Shaping a minibinder against nitrogen regulatory protein P-II

How does a helical protein grip a surface where acids, bases and greasy side chains lie side by side? The hydrophobic parts need covering, yet every polar group covered along with them gives up water and needs a new partner. That is the problem at our site on nitrogen regulatory protein P-II from Pseudomonadota. The structures and effects that follow are all model predictions, with no experiment behind them.

The target sequence: MLVVRRKLEIFVEPHARERIEAMLGASGFKGWSVFEGFEGSGAHGVWRQSGVDEKGLNLLIAIGDEQAAEAALTWLGDYFKIYPGIVSASDVEVMRAERF

The 86-residue starting binder: SEEADERLRQAAREFARALRRALEKGEDVRKVAKAKIKAVIKLSLGADEKLGRRVRKVLNEFPGKIENPGYEATYEDIDEIEAAAN

This is the structural model for those sequences.
């Protein structure tokens, strides 16, 4: 059986990762995944992660209930007033909903 | 551009100076940082990408440190901000 949950996709500079992870935990998410961007294109041109430099982007994906997502989005709204990044939110159907 | 880079360097120096002054006077360094940090971040987005990213890394880490219970700002932490812009 599939149950509806809220998915956040959060794109930030790699140095911000730990701050975002702390926020996700405090917001009530039970887990999330972190992905390193290999390369992409944005308003500031093409970017690519190369070697030990922390260039590029991190993508964090978290699926949780509406309360956790609302808390995270409120925090991210304030964060993005200062720091660069993007978040998207969507409703998704998940199996094993108790894990989210 | 070199003009955008110099504006960022000057803003980072002024930001560091304001934080040092707060630390010397025993004032709330976190409050001063929160009041002024947005302007520096904005300038970093218009500067050279390497320079801007280096400054944003230090400015992101600094508030994160202060958010930890019991952590107190140090002159070394503030000096890192100015150094990142150079």
């Amino acid at each position: 059986m599939l149950v509806v949950r809220r998915k956040l996709e959060i794109f930030v500079e790699p140095h911000a990762r730990e701050r975002i992870e702390a926020m996700l935990g405090a917001s009530g998410f039970k887990g999330w995944s972190v992905f390193e961007g290999f390369e992409g294109s944005g308003a500031h041109g093409v970017w690519r992660q190369s070697g030990v430099d922390e260039k590029g982007l991190n993508l964090l994906i978290a699926i949780g209930d509406e309360q956790a997502a609302e808390a995270a989005l409120t925090w991210l709204g304030d964060y993005f007033k200062i720091y660069p990044g993007i978040v998207s939110a969507s409703d998704v159907e998940v199996m094993r909903a108790e894990r989210f | 551009s070199e003009e955008a880079d110099e504006r960022l360097r000057q803003a980072a120096r002024e930001f560091a100076r304001a934080l040092r002054r707060a630390l010397e006077k025993g004032e709330d360094v976190r409050k001063v940082a929160k009041a002024k940090i947005k302007a520096v971040i904005k300038l970093s987005l218009g500067a050279d990408e390497k320079l801007g990213r280096r400054v944003r890394k230090v400015l992101n880490e600094f508030p994160g440190k202060i958010e930890n219970p019991g952590y107190e700002a140090t002159y070394e932490d503030i000096d890192e901000i100015e150094a990142a812009a150079n």

At the outset, binder helix 2 lays Ile37, Ile41 and Leu45 against a patch formed by the target's Ile82, Tyr83 and Pro84. Helix 3 handles the polar side: Arg53 and Arg56 pair with target Glu13, Asn60 hydrogen-bonds to target Arg19 and Tyr79, and Glu67 pairs with that same Arg19. Each round edits the running best and is compared with it. Edits always refer to the binder.

1. We begin with Lys57Tyr/Asn60Ala, which is predicted to impair binding severely. In helix 3, Lys57 lies against target His15, while Asn60 touches target His15, Ala16 and Tyr83 besides making its two hydrogen bonds. Alanine cannot supply those bonds, a plausible cost, though the tyrosine may also be responsible. The variant has no reliable bound position, so we cannot inspect its contacts.

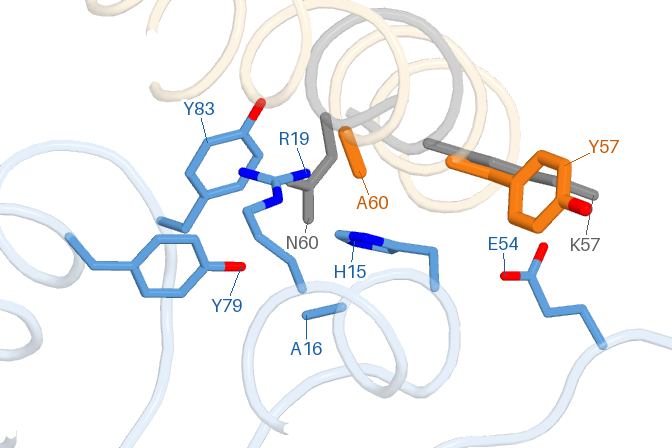
Asn60Ala and Lys57Tyr near target His15, Arg19, Tyr79 and Tyr83, with old side chains gray, new ones orange and target residues blue. Dashes in these pictures mark polar contacts in a single prediction; only those that persist from model to model count as bonds in the text.

2. Lys50Gln/Arg56Asn gives a large predicted loss. Binder Lys50 only grazes target Lys55, but Arg56 forms a salt bridge with target Glu13 and rests on target Pro84. Asparagine has neither the charge nor the reach of arginine, which makes it the likelier reason that no convincing complex emerges.

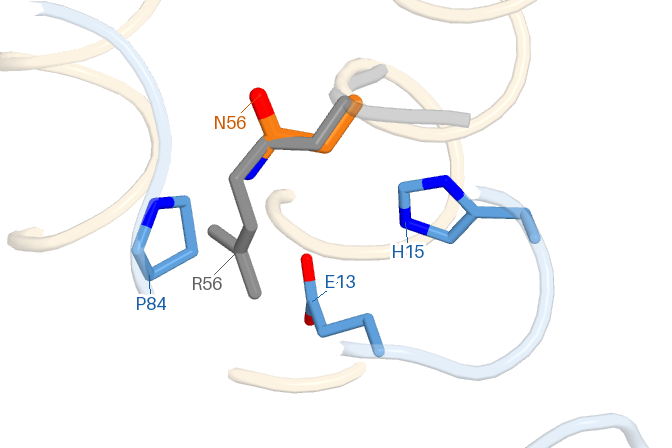
Arg56Asn, laid onto the earlier design's pose, beside target Glu13, His15 and Pro84.

3. Ile41Val/Pro63His is far superior by the score and becomes the running best. In helix 2, the smaller Val41 keeps isoleucine's contacts with target Ile82 and Tyr83. In helix 3, Pro63 hardly reaches target Arg19 and Tyr83, whereas His63 packs against both and hydrogen-bonds to the tyrosine. Removing a proline may also steady the helix. Nearby, binder Asn60 gains a hydrogen bond to the backbone of target His15. The histidine is the tempting explanation, but the two edits arrive together.

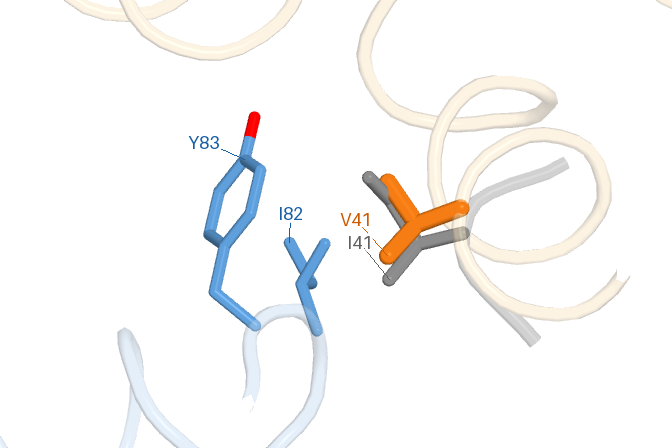
Ile41Val beside target Ile82 and Tyr83.

4. With Ile37Val/Arg53Tyr/Glu67Asp, predicted binding is essentially unchanged, and the edits are not kept. Binder Arg53 gives up its salt bridge to target Glu13 and its hydrogen bonds to the backbone of target residues 54 to 56. In exchange, Tyr53 lies across target Glu13, Pro14, His15 and Glu54 and bonds to the His15 backbone. Val37 touches target Ile82, and Asp67 still pairs with target Arg19. Ring packing may be compensating for the lost charge.

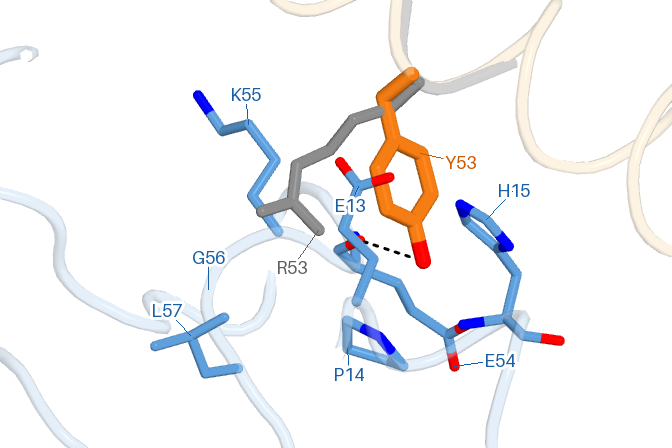
Arg53Tyr among target Glu13, Pro14, His15, Glu54 and Lys55.

5. Lys38His/Gly64Asn/Glu67Leu brings a steep predicted loss, with no dependable docking. Before the edits, Lys38 in helix 2 leans on target Ile82, and Gly64 scarcely meets target Arg19. Leucine at 67 cannot keep the salt bridge to that arginine, which aspartate preserves in round 4. Lost charge pairing is one reasonable reading, though either companion edit could contribute.

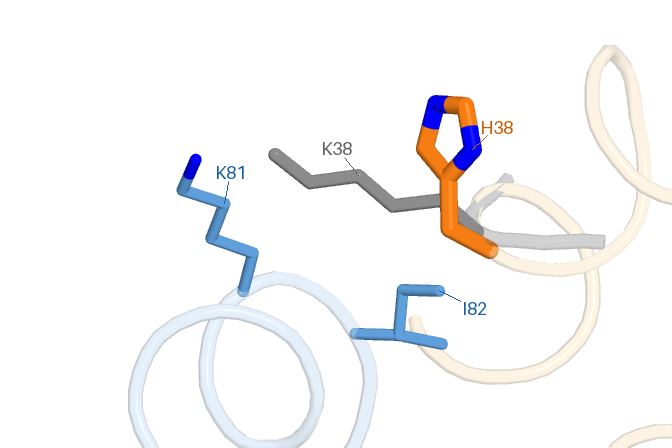
Lys38His, laid onto the earlier design's pose, near target Lys81 and Ile82.

6. Lys38Asn/Val41Phe/Lys57His is predicted to impair binding greatly, and the model cannot place the binder with confidence. Binder Val41 sits against target Ile82 and Tyr83, where a phenylalanine ring may be too bulky. The two lysines rest on target Ile82 and His15, and their replacements lack the long, flexible stem that lets lysine pack while its charge stays in water.

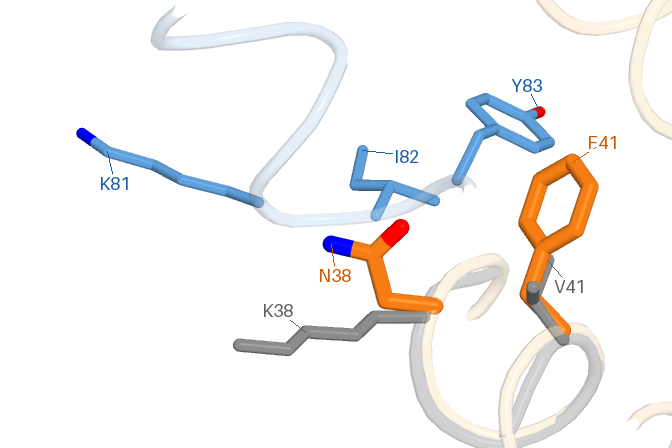
Val41Phe and Lys38Asn, laid onto the earlier design's pose, near target Lys81, Ile82 and Tyr83.

7. Glu49Phe/Arg53Lys/Arg56Lys is markedly inferior by the score and yields no trustworthy pose. Both binder arginines pair with target Glu13, and Arg53 also bonds to the neighboring target loop. Lysine keeps the charge but lacks the flat guanidinium group that donates several hydrogen bonds at once. Charge alone may be insufficient, although putting phenylalanine at 49, near target Lys55, clouds that inference.

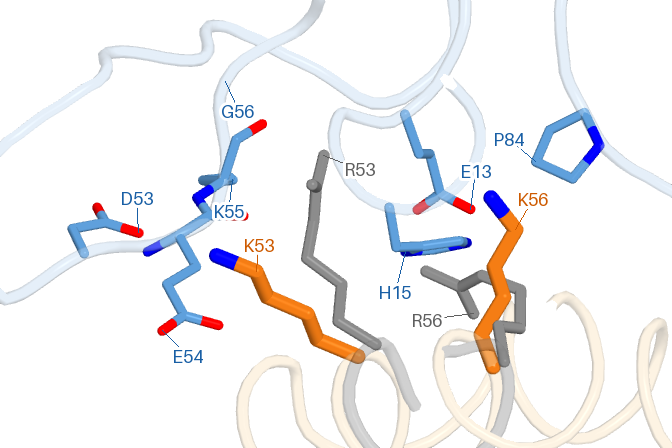
Arg53Lys and Arg56Lys, laid onto the earlier design's pose, near target Glu13, Glu54, Lys55 and Pro84.

8. For Lys38Glu/Arg53Tyr/Asn60His, we get a large predicted loss. Glu38 still touches target Ile82, and Tyr53 meets target Glu13 and His15. His60 packs widely and keeps the hydrogen bond to target Tyr79, but loses those to Arg19 and the His15 backbone. Binder His63 also loses touch with target Arg19. Since Tyr53 is tolerated in round 4, suspicion falls on the bulkier residue at 60 or the charge reversal at 38.

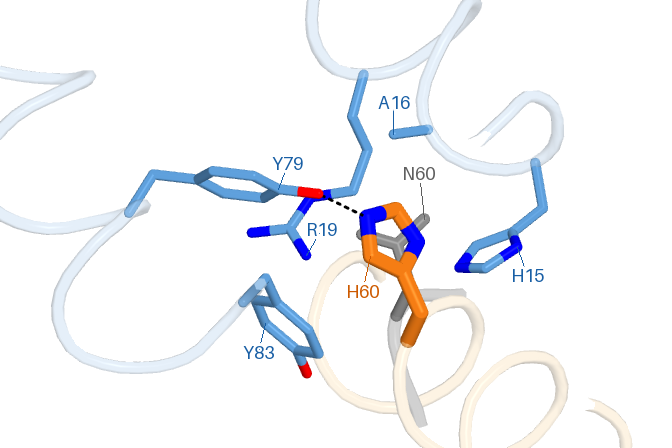
Asn60His among target His15, Ala16, Arg19, Tyr79 and Tyr83.

9. Lys50Gln/Arg53Asp/Asn60Phe is predicted to impair binding sharply. Position 50 has no lasting contact either way. Binder Asp53 replaces a salt bridge with a negative charge close to target Glu13, which should repel it. Phe60 touches many target residues, but its ring cannot hydrogen-bond to target Arg19 or Tyr79, and binder Glu67 loses its salt bridge to Arg19. Wider packing does not appear to repay these polar losses.

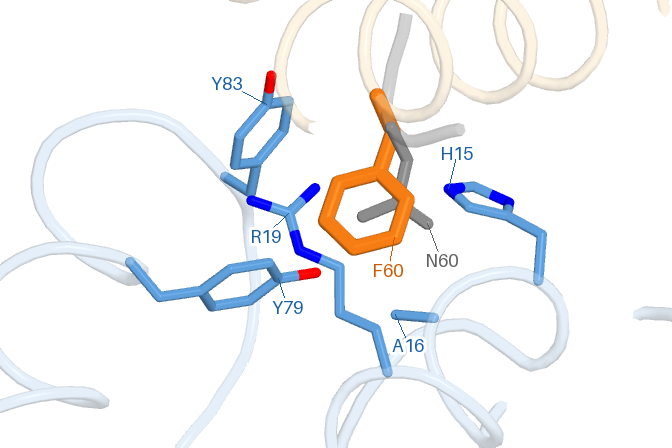
Asn60Phe among target His15, Ala16, Arg19, Tyr79 and Tyr83.

10. Asn60Asp/His63Ala/Gly70Lys is inferior by the score. Binder Asp60 looks well matched, forming a salt bridge with target Arg19 and hydrogen bonds to target His15 and Tyr79. Ala63, however, is too short to keep histidine's packing on target Arg19 and Tyr83 and cannot bond to the tyrosine. Position 70, in a binder loop, makes no steady contact before or after.

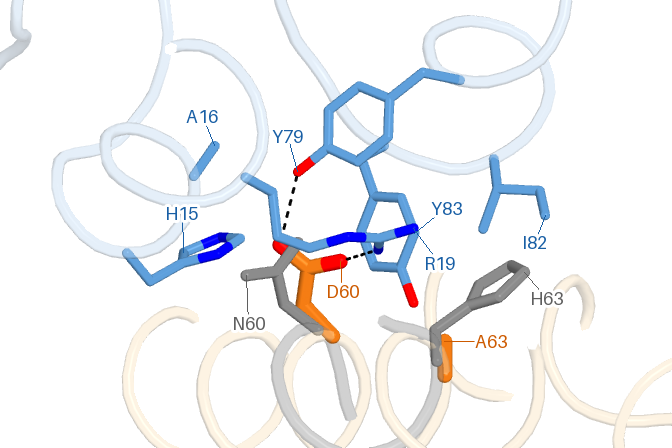
Asn60Asp and His63Ala near target His15, Arg19, Tyr79 and Tyr83.

11. Asn60Asp/His63Ala, this time with Gly70 left alone, again gives a predicted loss. The contacts at 60 and 63 repeat those of round 10, so the loop lysine is not needed to explain that result. The new salt bridge to target Arg19 seems not to make up for removing the histidine ring, though this pair cannot tell us what aspartate does alone.

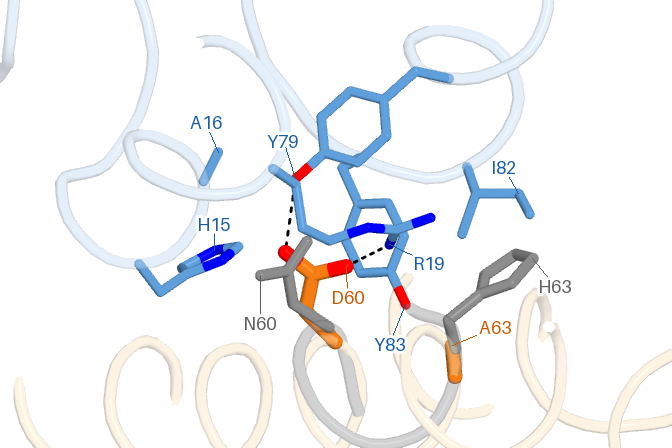
Asn60Asp and His63Ala beside target Ala16, Arg19, Ile82 and Tyr83.

12. Lys38Ile/Arg56Leu/Glu67Gln ranks far below the running best by the score, without a credible bound arrangement. Leucine removes the charge that binder Arg56 offers target Glu13, and glutamine removes the charge that Glu67 offers target Arg19. Isoleucine might suit target Ile82, but any such benefit is probably overwhelmed by losing two salt bridges.

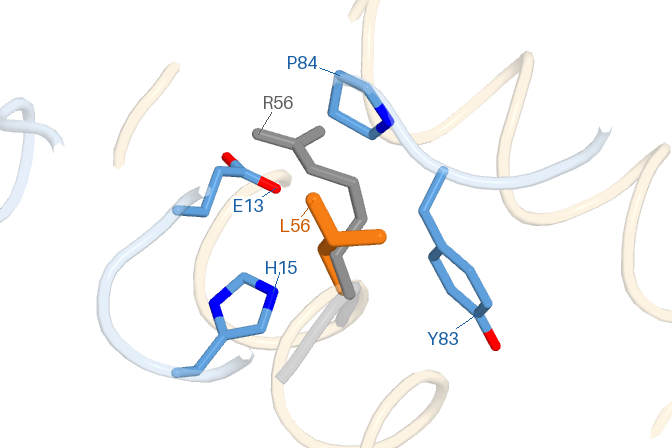
Arg56Leu, laid onto the earlier design's pose, near target Glu13, His15, Tyr83 and Pro84.

13. Glu49Asp/Arg53Tyr/Asn60Asp is predicted to improve binding, and all three edits enter the running best. Where binder Glu49 only brushes target Lys55, Asp49 forms a salt bridge. Tyr53 trades arginine's pairing with target Glu13 for broad packing on the target's Glu13, Pro14, His15, Asp53, Glu54 and Lys55, plus a bond to the His15 backbone. Asp60 pairs with target Arg19 and bonds to His15 and Tyr79. The gain comes even though binder Arg56 now lies near the like charge of target Lys55. No single edit can claim it, but Asp60 faring well with His63 present points to His63Ala as the cost in rounds 10 and 11.

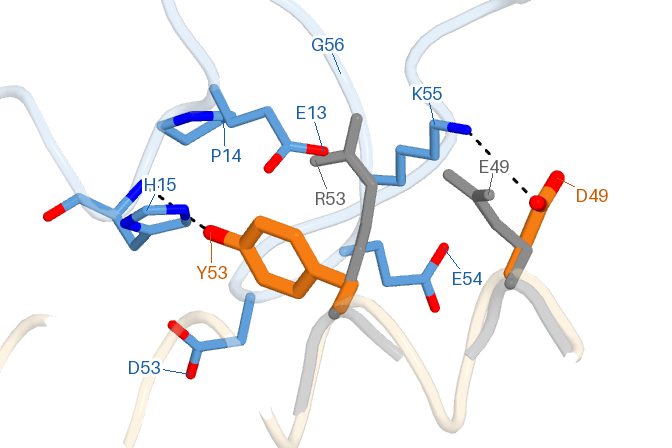
Arg53Tyr and Glu49Asp near target Glu13, Pro14, His15, Asp53, Glu54 and Lys55.

14. Arg56Leu/Lys57Leu produces a heavy predicted loss. The binder adopts a different pose: Leu56 meets target Ala22 and Met23 instead of Glu13 and Pro84, and Leu57 leaves target His15 for Ala22. With tyrosine at 53, Arg56 is the binder's remaining salt-bridge partner for Glu13. Replacing it plausibly releases the helix, while the leucines find greasier company elsewhere.

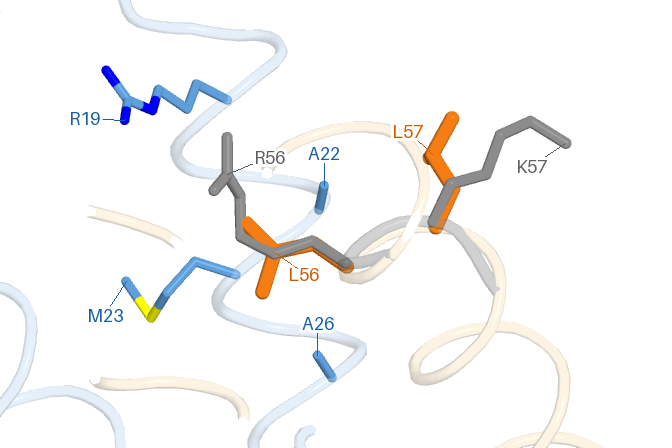
Arg56Leu and Lys57Leu, with the old binder laid onto the new pose, near target Arg19, Ala22, Met23 and Ala26.

15. Val41His/Asp49Glu/Arg56Leu is also far inferior by the score, and its placement is uncertain. Histidine brings a polar ring to valine's spot against target Ile82 and Tyr83. Glu49 restores a side chain that earlier hardly reached target Lys55, and Leu56 again cannot pair with target Glu13. Relieving the like-charge encounter between binder Arg56 and target Lys55 does not rescue this combination.

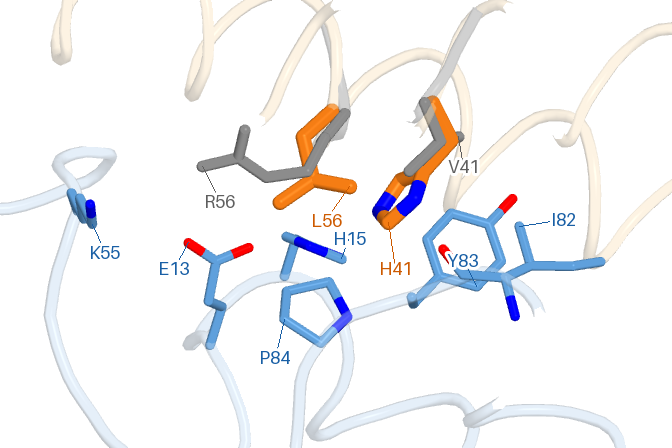
Arg56Leu and Val41His, laid onto the earlier design's pose, near target Glu13, Lys55, Ile82, Tyr83 and Pro84.

16. Lys38Ile/Lys57Arg/Leu59Phe is predicted to impair binding substantially. Ile38 still packs on target Ile82, and Phe59, like the leucine, only skims target Tyr83. Binder Arg57 keeps its contact with target His15 and even adds a salt bridge to target Asp53, while the bridge from binder Asp49 to target Lys55 disappears. That exchange does not readily explain so large a drop.

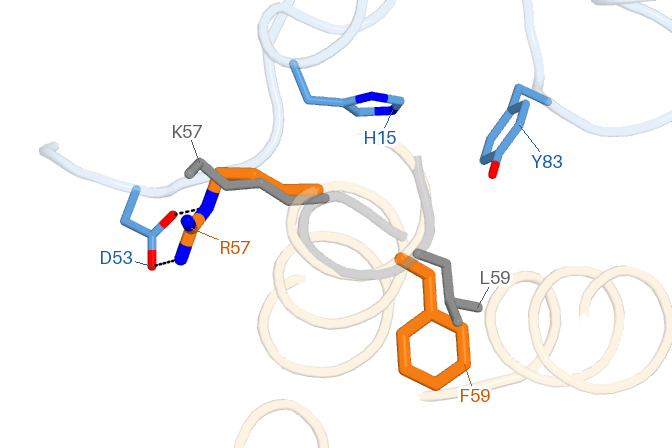
Lys57Arg and Leu59Phe near target His15, Asp53 and Tyr83.

17. Asp60Thr/Gly64Gln gives a large predicted loss. Thr60 keeps a hydrogen bond and packing with target His15, but loses aspartate's salt bridge to Arg19 and its contacts with Tyr79 and Tyr83. Binder Gln64 and His63 now pack against target Arg19. Touching that arginine appears a poor substitute for the polar network at 60, though the glutamine may carry a cost of its own.

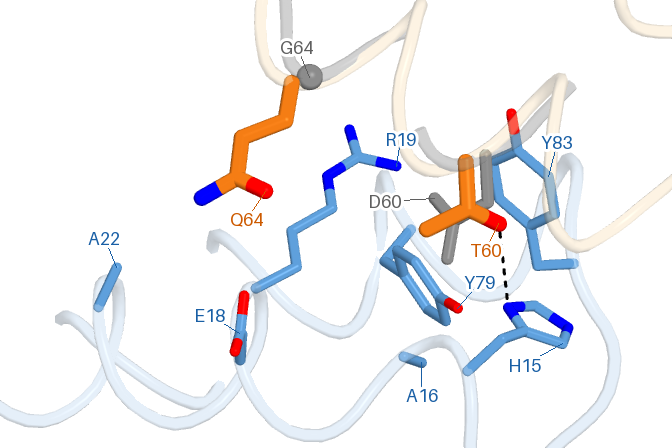
Asp60Thr and Gly64Gln near target His15, Arg19, Tyr79 and Tyr83.

18. Gly70Ala/Asp77Glu leaves predicted binding about level, and the running best stays. Binder position 70 lies in a loop and 77 in helix 4. Neither holds a steady contact with the target before or after, which fits the indifference to these mild edits.

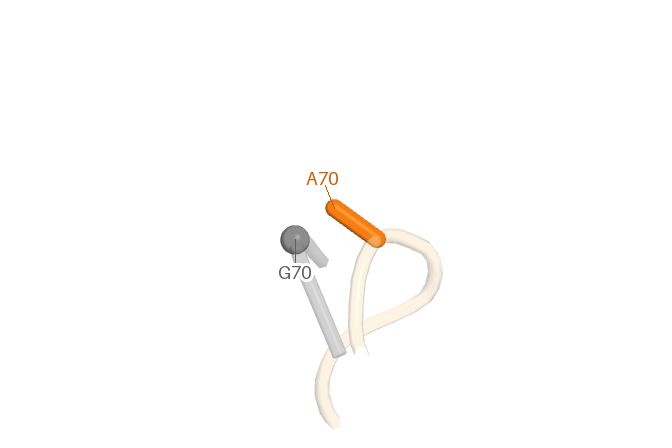
Gly70Ala, with no target residue close enough to be drawn.

The overall best is the design from round 13, carrying Ile41Val/Glu49Asp/Arg53Tyr/Asn60Asp/Pro63His. It is far superior to the start by the score, and its interface is predicted with confidence.

Its sequence: SEEADERLRQAAREFARALRRALEKGEDVRKVAKAKIKAVVKLSLGADDKLGYRVRKVLDEFHGKIENPGYEATYEDIDEIEAAAN

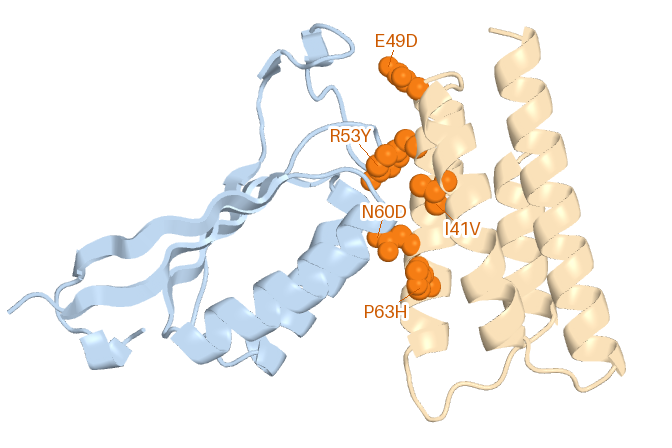
The whole final complex, with the target pale blue, the binder pale orange and side chains that differ from the start as orange spheres.

So what does this target want? Bearing in mind that every round changes several residues, the predictions favor compact aliphatic packing on the target's Ile82, Tyr83 and Pro84, supplied by binder Val41 and Leu45. Along helix 3, they favor matched charges: Asp49 for target Lys55, Arg56 for target Glu13, and Asp60 and an acid at 67 for target Arg19. Position 60 does best with a short, branched polar group, aspartate or asparagine, that reaches target His15, Arg19 and Tyr79 together. Rings that can also hydrogen-bond suit two places: Tyr53 spread over the target's Pro14, His15 and adjacent loop, and His63 against target Tyr83.

The predictions argue against replacing Arg56, even with lysine, and against rings at 41 or 60, an acid at 53, alanine at 63 or a neutral residue at 67. Binder Lys38 and Lys57, resting on target Ile82 and His15, are also worth keeping, since every variant that changes either fares much worse. Above all, they favor packing that leaves the target's charged and polar groups with partners.